# Fitting an antibody to the charged helices of FtrA

An arginine projects from a helix of the Pseudomonas transcriptional activator FtrA and meets both chains of our starting antibody, with aromatic rings on one side and an acidic partner on the other. More positively charged residues surround it, among small nonpolar patches.

Target sequence: MDNPSRGPLRAQHRREQHKIARRLLQSTDLQIQQVAEQAGFASATVFGRCFKRAFAQTPRAYRQSLPTTRQ

Starting Fv: VH: QVQLVQSGAEVRKPGASVTVSCKTSGYTFTDYFLVWVRQAPGQGLEWMGVIHPDDGETYFAQKFKGRVTLTRDTSTSTVFMELSSLRSDDTAIYYCARYDYYITDDNDIIEDVFWGQGTLVTVSS VL: DIVMTQSPLSLPVTPGEAASISCRSSQSLVDSDGNTDVDWYLQKPGQSPQLLIYLVSNRYTGVPHRFSGSGSGTEFTLKISRVEAEDVGVYYCMQENNGPTFGQGTKVEIK

Co-folded model of the target and the binder:
């Protein structure tokens, strides 16, 4: 059985992973390792590399640059 | 087949602006972000910025903030890089590239990068 | 900006010999999450750059095993255990600690 392309499905999941990761960075105090895991990345190191490629900053720097809504 | 076709060479005077286009084909334009890199003659590579075509978000190297604008036209699957306030040291070949990745079952990363052919921008009096 | 300084800038080699390229950063390359993100690229004559090594030491898919990367802190090395004619080109290190920056390149050529 031939499965020659995973591009469109994988691209869709990758966009979702980025959205989930940014949402978790914005709305929680989860450790970066936990954010990576919940966004579906194999490790914090791989997550960090992919995040920097997409957003030009580390996940921690991204979180620190966000305005915080406090209660 | 994935293709990134860039606009032709440009000549500009200092102080002007230039726009380089990158027309994509062979994939769903909004699924992948695009990066811009340049290379001055005899110099190393410089990463300039990234655009996400789905929502238009952009991020830039600090050196280029305020001078580089990235935009896209989803109806033509094209990204545009504008560099303003040109100086002679902006003479370079400018590349667009489609960056992608996926995680293997063994938790390795595989990166898929497709490059445009490059666009020479010459800035001279 | 973090400066990446490569040495040597020119590296003529005899086919079959080993080659070693060094890259030194102006500051320790440990990002705010504790990661070191150093890549090595090869730009062959007339071609766009190709990824060889990522995250210091991980060989990219399809890259021959004769290529290896190592280092930590401020010192990083790319080794080619047995140079082949197809390995000619300019090698770049790159860091992504606080915005990507590249070294100035090392031109490898057959003598």
């Amino acid at each position: 059985m031939d499965n020659p392309s995973r591009g469109p499905l994988r691209a869709q999941h990758r966009r979702e992973q980025h959205k989930i990761a940014r949402r978790l960075l914005q709305s929680t105090d989860l450790q970066i390792q936990q954010v990576a895991e919940q966004a579906g990345f194999a490790s914090a190191t791989v997550f960090g590399r992919c995040f920097k490629r997409a957003f030009a900053q580390t996940p921690r720097a991204y979180r620190q640059s966000l305005p915080t809504t406090r209660q | 087949q994935v293709q990134l076709v860039q606009s032709g060479a440009e000549v500009r005077k200092p102080g002007a602006s230039v726009t380089v286009s990158c027309k994509t084909s062979g994939y769903t334009f909004t699924d992948y972000f695009l990066v811009w890199v340049r290379q001055a003659p005899g110099q190393g590579l410089e990463w300039m910025g990234v655009i996400h075509p789905d929502d238009g978000e952009t991020y830039f190297a600090q050196k280029f903030k305020g001078r580089v604008t990235l935009t896209r036209d989803t109806s033509t699957s094209t990204v545009f890089m504008e560099l303003s306030s040109l100086r002679s040291d902006d003479t370079a070949i400018y590349y667009c590239a489609r960056y992608d990745y996926y995680i293997t079952d063994d938790n390795d990363i595989i990166e898929d990068v497709f490059w445009g052919q490059g666009t020479l921008v010459t800035v001279s009096s | 900006d973090i400066v990446m300084t490569q040495s040597p800038l020119s590296l003529p080699v005899t086919p079959g010999e080993a080659a070693s390229i060094s890259c030194r950063s102006s500051q320790s390359l440990v990002d705010s999450d504790g990661n070191t993100d150093v890549d090595w690229y090869l730009q062959k004559p007339g071609q766009s750059p190709q990824l060889l090594i990522y995250l210091v030491s991980n060989r990219y898919t399809g890259v021959p095993h004769r290529f290896s990367g190592s280092g930590s802190g401020t010192e990083f090395t790319l080794k080619i255990s047995r140079v082949e004619a197809e390995d000619v080109g300019v090698y770049y290190c790159m860091q992504e600690n606080n915005g990507p920056t590249f070294g100035q390149g090392t031109k490898v050529e057959i003598k």

That arginine is R53. Antibody residues carry the prefix HC (heavy chain) or LC (light chain) and are numbered sequentially along each chain, while residues without a prefix belong to the target. Every structure and binding verdict here comes from computation, not experiment. Each design mutates the template, meaning the best design so far, which at first is the starting Fv.

## 1. HC Y99->E, HC I103->V, LC N35->L

In CDR-H3, HC Y99 lies against R53 and HC I103 against V46. LC N35, in CDR-L1, hydrogen-bonds to T45. These mutations likely make the antibody a looser binder than the template, which stays.

HC E99 forms a salt bridge with R53, as does HC E111. However, the shorter HC V103 only grazes A42 and V46, and LC L35 touches T45 without a hydrogen bond. The added charge pairing apparently fails to repay the losses, though no single mutation can be blamed.

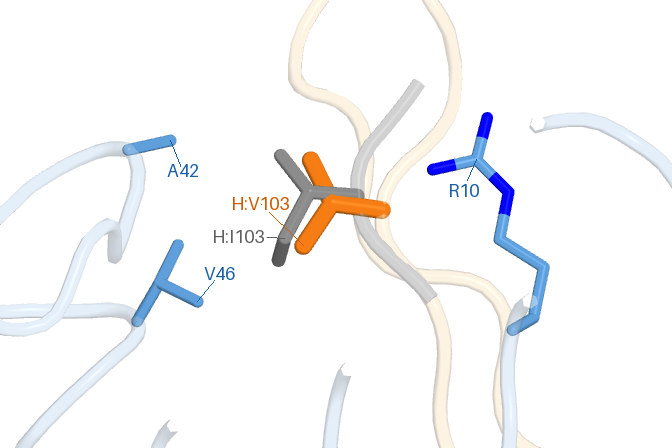
HC I103->V near R10, A42 and V46, with the old side chain gray, the new one orange and target residues blue. These views use one predicted model apiece and draw its polar contacts as dashes; the discussion ignores those that don't recur across predictions.

## 2. HC D31->Y, HC Y102->F

HC D31, in CDR-H1, forms a salt bridge with R15, and HC Y102 rests on R10. When these mutations are introduced, the complex is predicted to be tighter, and this design becomes the template.

HC Y31 covers P8 and A11, and a backbone hydrogen bond links it to R14. HC F102 keeps the R10 contact. Proline and alanine offer a ring nonpolar surface to bury, which may be worth more than the salt bridge, but the two mutations share the credit.

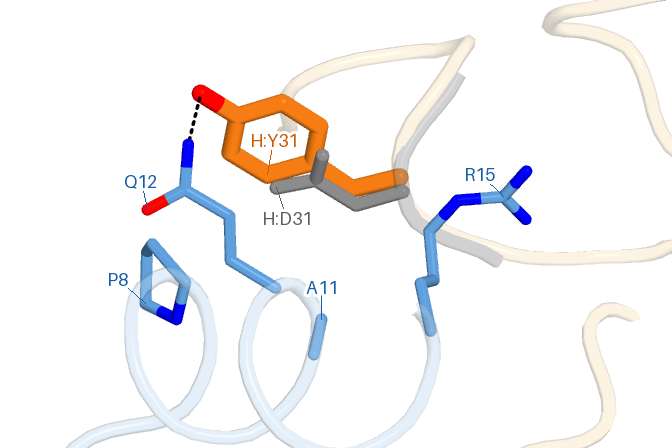
HC D31->Y with P8, A11, Q12 and R15.

## 3. HC Y31->K, HC E111->W, LC D33->F

HC Y31 covers P8 and A11, while HC E111 and LC D33 pair with R49 and R60, respectively. For this combination, the predicted binding verdict is strongly unfavorable, so we keep the template.

The modelled complex is too uncertain to read contacts from. Removing two acids and adding a lysine plausibly suits such a positive surface poorly.

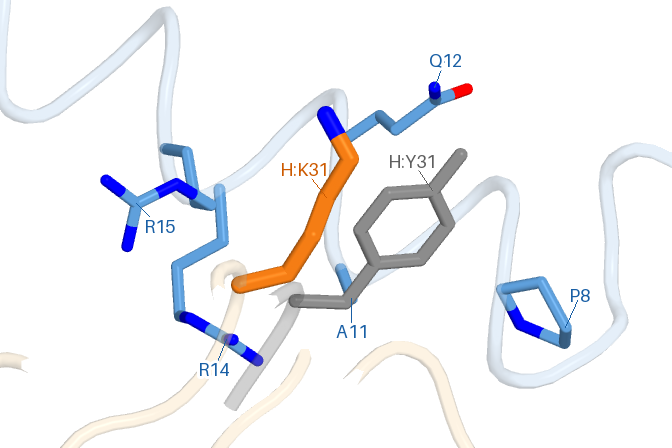
HC Y31->K overlaid on the template's pose, with P8, A11, Q12, R14 and R15.

## 4. HC D54->Y, HC I109->L, LC L55->I

HC D54, in CDR-H2, forms a salt bridge with R15. HC I109 touches V46, and LC L55 spans T45 and R49. Compared with the template, these mutations produce much looser predicted binding and are dropped.

HC Y54 still touches R15 but cannot balance its charge. HC L109 and LC I55 both lie against R49, which loses its salt bridge to HC E111, and CDR-L1 loses contacts with T58. Leaving the arginines with fewer acidic partners may explain part of the decline.

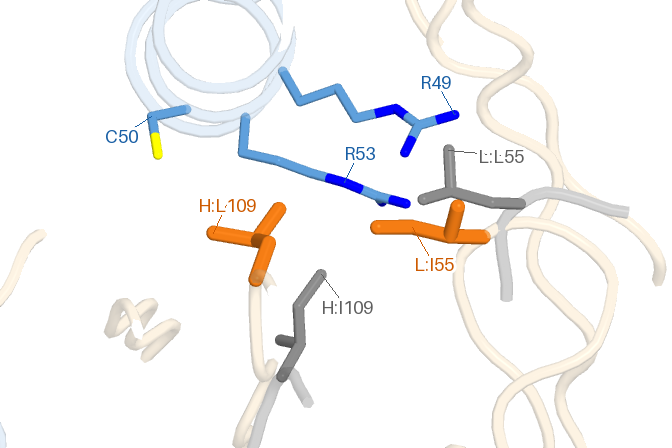
LC L55->I and HC I109->L with R49, C50 and R53, the template overlaid on the new pose.

## 5. HC Y101->L

HC Y101, in CDR-H3, sits against R14 and C50 and hydrogen-bonds to H18. Leucine here likely makes a looser binder, and the template is unchanged.

HC L101 keeps a backbone hydrogen bond to R14 but now lies against R49, C50 and R53. The H18 bond disappears, as does the salt bridge between HC E111 and R49. In this template, the new packing seems insufficient to replace them.

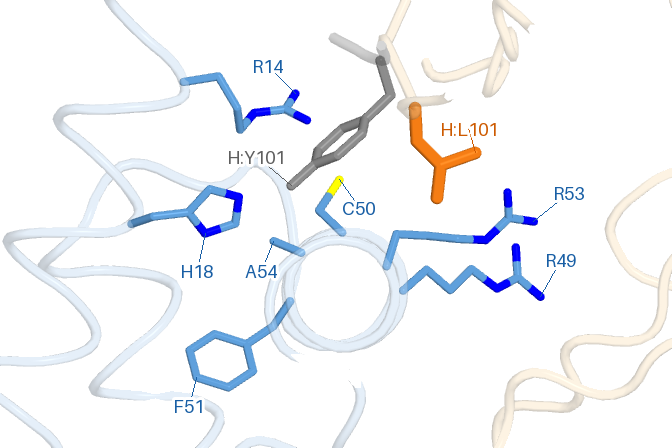
HC Y101->L among R14, H18, R49, C50, R53 and A54.

## 6. HC D54->L, HC Y101->I

HC D54 pairs with R15, and HC Y101 contacts R14, H18 and C50. With both mutations introduced, the complex is expected to be far weaker, so neither is kept.

No reliable binding arrangement emerges. Neither new side chain can form a salt bridge or hydrogen bond, which may matter. Both replacements of HC D54 have accompanied large declines, although always alongside other mutations.

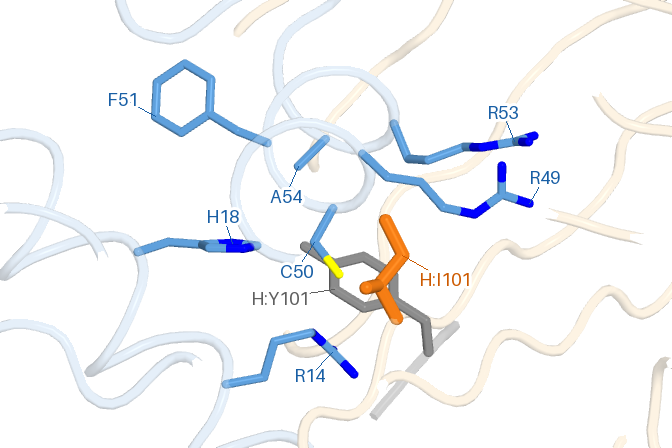
HC Y101->I overlaid on the template's pose, near R14, H18, C50 and R53.

## 7. LC E96->F

LC E96, in CDR-L3, touches K52 and R53, with a backbone hydrogen bond to the former and a salt bridge to the latter. The computed binding verdict on phenylalanine is favorable, and this design is the new template.

LC F96 keeps the packing and the backbone bond, and also reaches A56. Meanwhile, LC D37 picks up a salt bridge with R53. Lysine and arginine have long hydrocarbon stems, so the ring probably gains by covering them while a neighboring acid meets the charge.

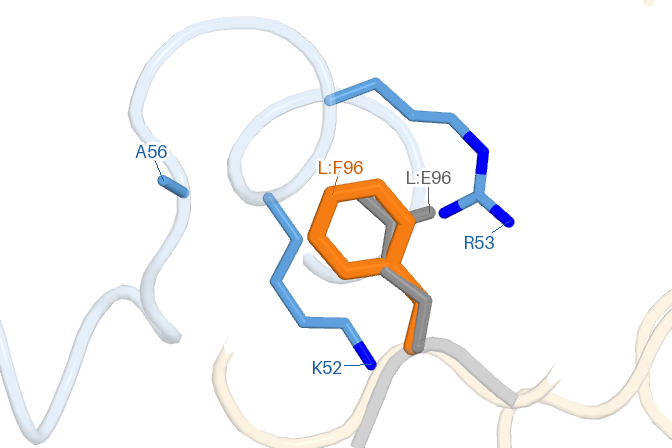
LC E96->F with K52, R53 and A56.

## 8. HC I109->L, LC N97->S

HC I109 contacts V46, while LC N97 only brushes K52 and T58. This pair produces roughly equivalent predicted binding, and the template stays.

HC L109 trades V46 for R49, and LC S97 remains at the margin near K52. One packing contact seems to substitute for another.

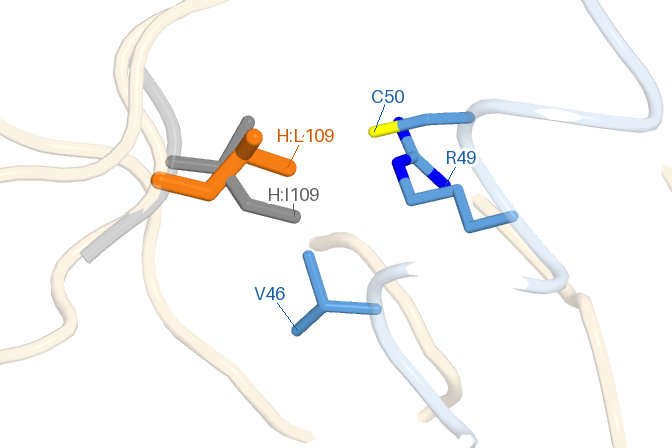
HC I109->L with V46, R49 and C50.

## 9. HC Y101->L, HC I109->L, LC N97->S

HC Y101 lies against R14, H18 and C50, hydrogen-bonding to H18. HC I109 touches V46, and LC N97 skims K52 and T58. Together, these mutations likely make a tighter binder, and all three enter the template.

The antibody shifts on the target. HC L101 settles against R49, C50 and R53, while HC L109 and LC S97 make only slight contact. Elsewhere, HC H52 gains packing with R15, HC F102 gains it with R14, and HC D55 pairs with R22.

Compare designs 5 and 8, where the parts gave no predicted gain. The benefit may come from the shifted fit of the combination. LC F96, absent in design 5, could also change how the leucine is received.

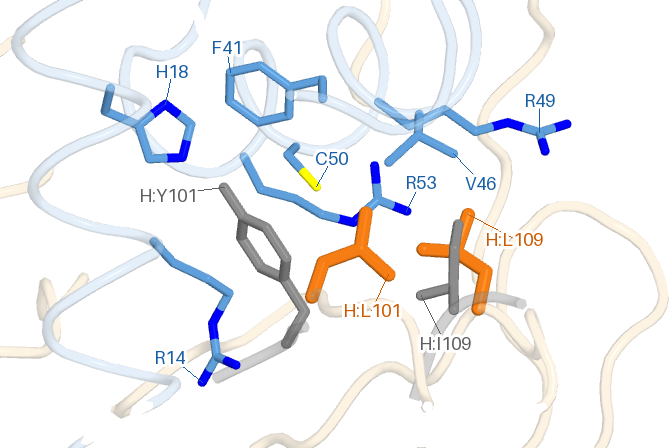
HC Y101->L and HC I109->L with R14, H18, V46, R49, C50 and R53.

## 10. HC Y31->H, HC F33->H, LC L55->R

HC Y31 now covers P8, A11 and Q12 and hydrogen-bonds to Q12. HC F33 rests on R53 and A54, and LC L55 on R49. With these mutations, the modelled complex is much weaker, and we keep the template.

HC H31 retains only Q12 packing and HC H33 only A54, while LC R55 puts a positive side chain against R49. Smaller, more polar rings and an extra like charge are all plausible costs.

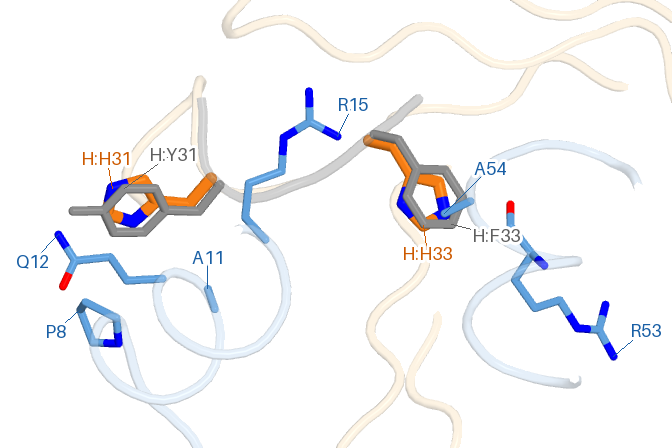
HC Y31->H and HC F33->H with P8, A11, Q12, R15, R53 and A54.

## 11. HC T30->S, HC F33->R, HC E111->D

HC T30 grazes R15, HC F33 contacts R53 and A54, and HC E111 now forms a salt bridge with R53. The predicted verdict on binding is strongly unfavorable, so the template stands.

HC S30 stays peripheral, HC R33 loses R53, and the shorter HC D111 pairs with R14 instead. HC D100 loses its own bridge to R14, and HC L101 leaves R49 and C50. The center of the interface seems disrupted, though we cannot assign that to one mutation.

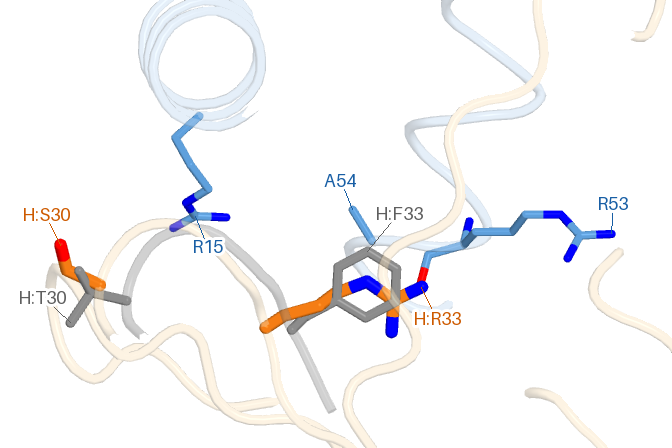
HC F33->R and HC T30->S with R15, R53 and A54.

## 12. HC T30->P, HC Y31->E, LC D33->Y

HC T30 is at the edge of R15, and HC Y31 covers P8, A11 and Q12. LC D33 now only brushes I32 and P59. These mutations produce looser predicted binding than the template and are discarded.

HC P30 remains marginal and LC Y33 reaches A44, but HC E31 loses P8 and the Q12 hydrogen bond. HC H52 also leaves R15, and LC D31 loses its bridge to K52. An acid evidently need not help where it finds no positive partner.

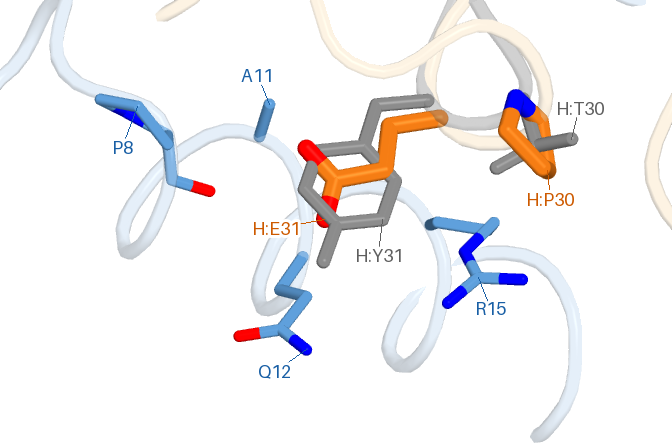
HC Y31->E and HC T30->P with P8, A11, Q12 and R15.

## 13. LC N35->I

LC N35 hydrogen-bonds to T45 and lies against T45 and R49. Isoleucine likely makes the binder neither tighter nor looser, and the template is retained.

LC I35 only skims A44, T45, G48 and K52. Salt bridges to R22 and R53 are lost elsewhere, while HC Y99 gains R53 packing, HC I103 meets V46 and LC S32 hydrogen-bonds to T58. These changes may offset each other, suggesting the T45 bond is dispensable here.

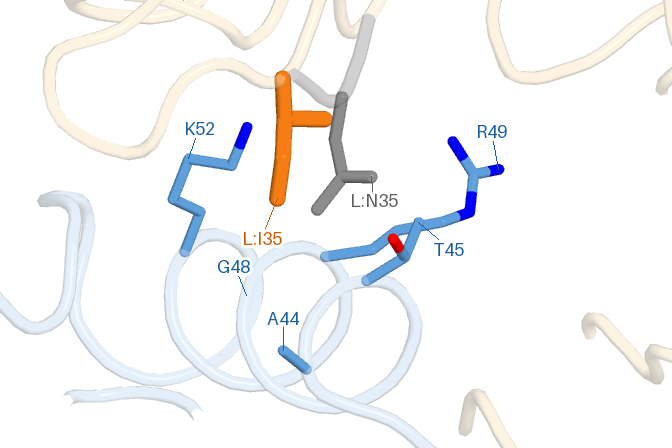
LC N35->I with A44, T45, G48, R49 and K52.

## 14. HC E57->R, HC L101->I

HC E57, in CDR-H2, pairs with R22, and HC L101 contacts R49, C50 and R53. When these mutations are introduced, the complex is predicted to be far weaker, and the template stays.

HC I101 keeps the same partners, but HC R57 places a positive charge beside R22. The antibody shifts, separating HC D55 from R22 and HC H52 from R15. Repulsion is the likelier cause, although isoleucine, also present in design 6, may contribute.

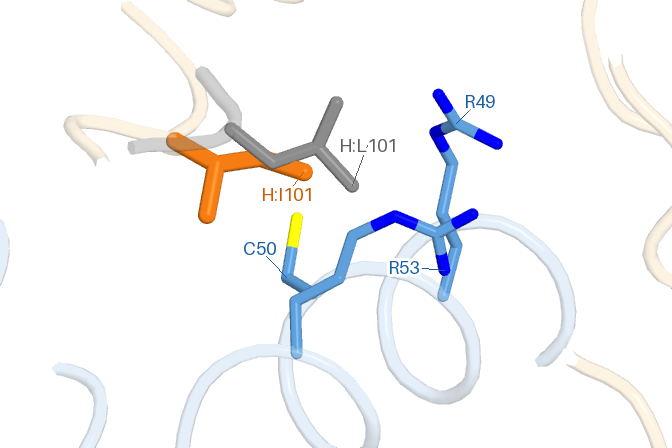
HC L101->I with R49, C50 and R53.

## 15. LC T36->P

LC T36, in CDR-L1, makes only glancing contact with R49. The computed binding verdict on proline is neutral, and the mutation is not carried forward.

LC P36 is just as peripheral. Its neighbor LC D37 loses the R49 salt bridge and R53 packing, while HC I103 gains contact with V46. The loop appears to tolerate proline without profiting from it.

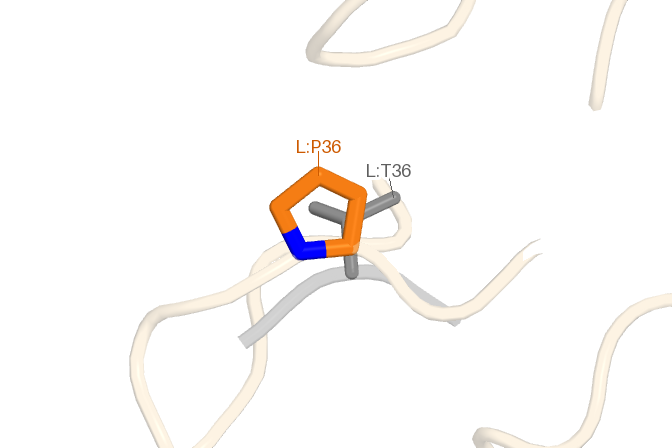
LC T36->P, with no target residue close enough to draw.

## What the predictions favor

Design 9 is the best overall, with a confidently modelled interface and far better predicted binding than the start. It carries HC D31->Y, HC Y101->L, HC Y102->F, HC I109->L, LC E96->F and LC N97->S.

Final Fv: VH: QVQLVQSGAEVRKPGASVTVSCKTSGYTFTYYFLVWVRQAPGQGLEWMGVIHPDDGETYFAQKFKGRVTLTRDTSTSTVFMELSSLRSDDTAIYYCARYDLFITDDNDLIEDVFWGQGTLVTVSS VL: DIVMTQSPLSLPVTPGEAASISCRSSQSLVDSDGNTDVDWYLQKPGQSPQLLIYLVSNRYTGVPHRFSGSGSGTEFTLKISRVEAEDVGVYYCMQFSNGPTFGQGTKVEIK

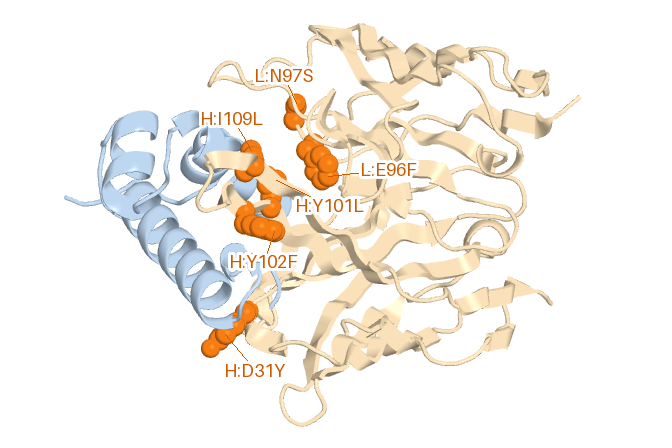
The final complex, with the target pale blue, the antibody pale orange and the mutated side chains as orange spheres.

The predictions favor a nonpolar cover around R53, with acids close enough to meet its charge. HC F33, HC L101 and LC F96 supply the cover, and LC D37, LC D39 and HC E111 supply the acids. LC F96 is the only predicted gain isolated to a single mutation, and HC L101 is favored only in its final context. Aromatic side chains also appear to suit HC position 31, over P8, A11 and Q12, and HC position 102, beside S5, R6 and R14.

Around this center, the models favor acids that have a definite partner: HC D54 for R15, HC D55 and HC E57 for R22, HC D100 for R14, and LC D31 and LC D37 for K52. LC positions 35, 36 and 97 look more tolerant.

The changes to avoid are added lysine or arginine facing this positive surface, loss of the CDR-H2 acids, and replacement of the rings at HC positions 31 and 33 with more polar side chains. These warnings all come from combined mutations, so they describe a pattern in predicted binding and leave the cost of each individual change open.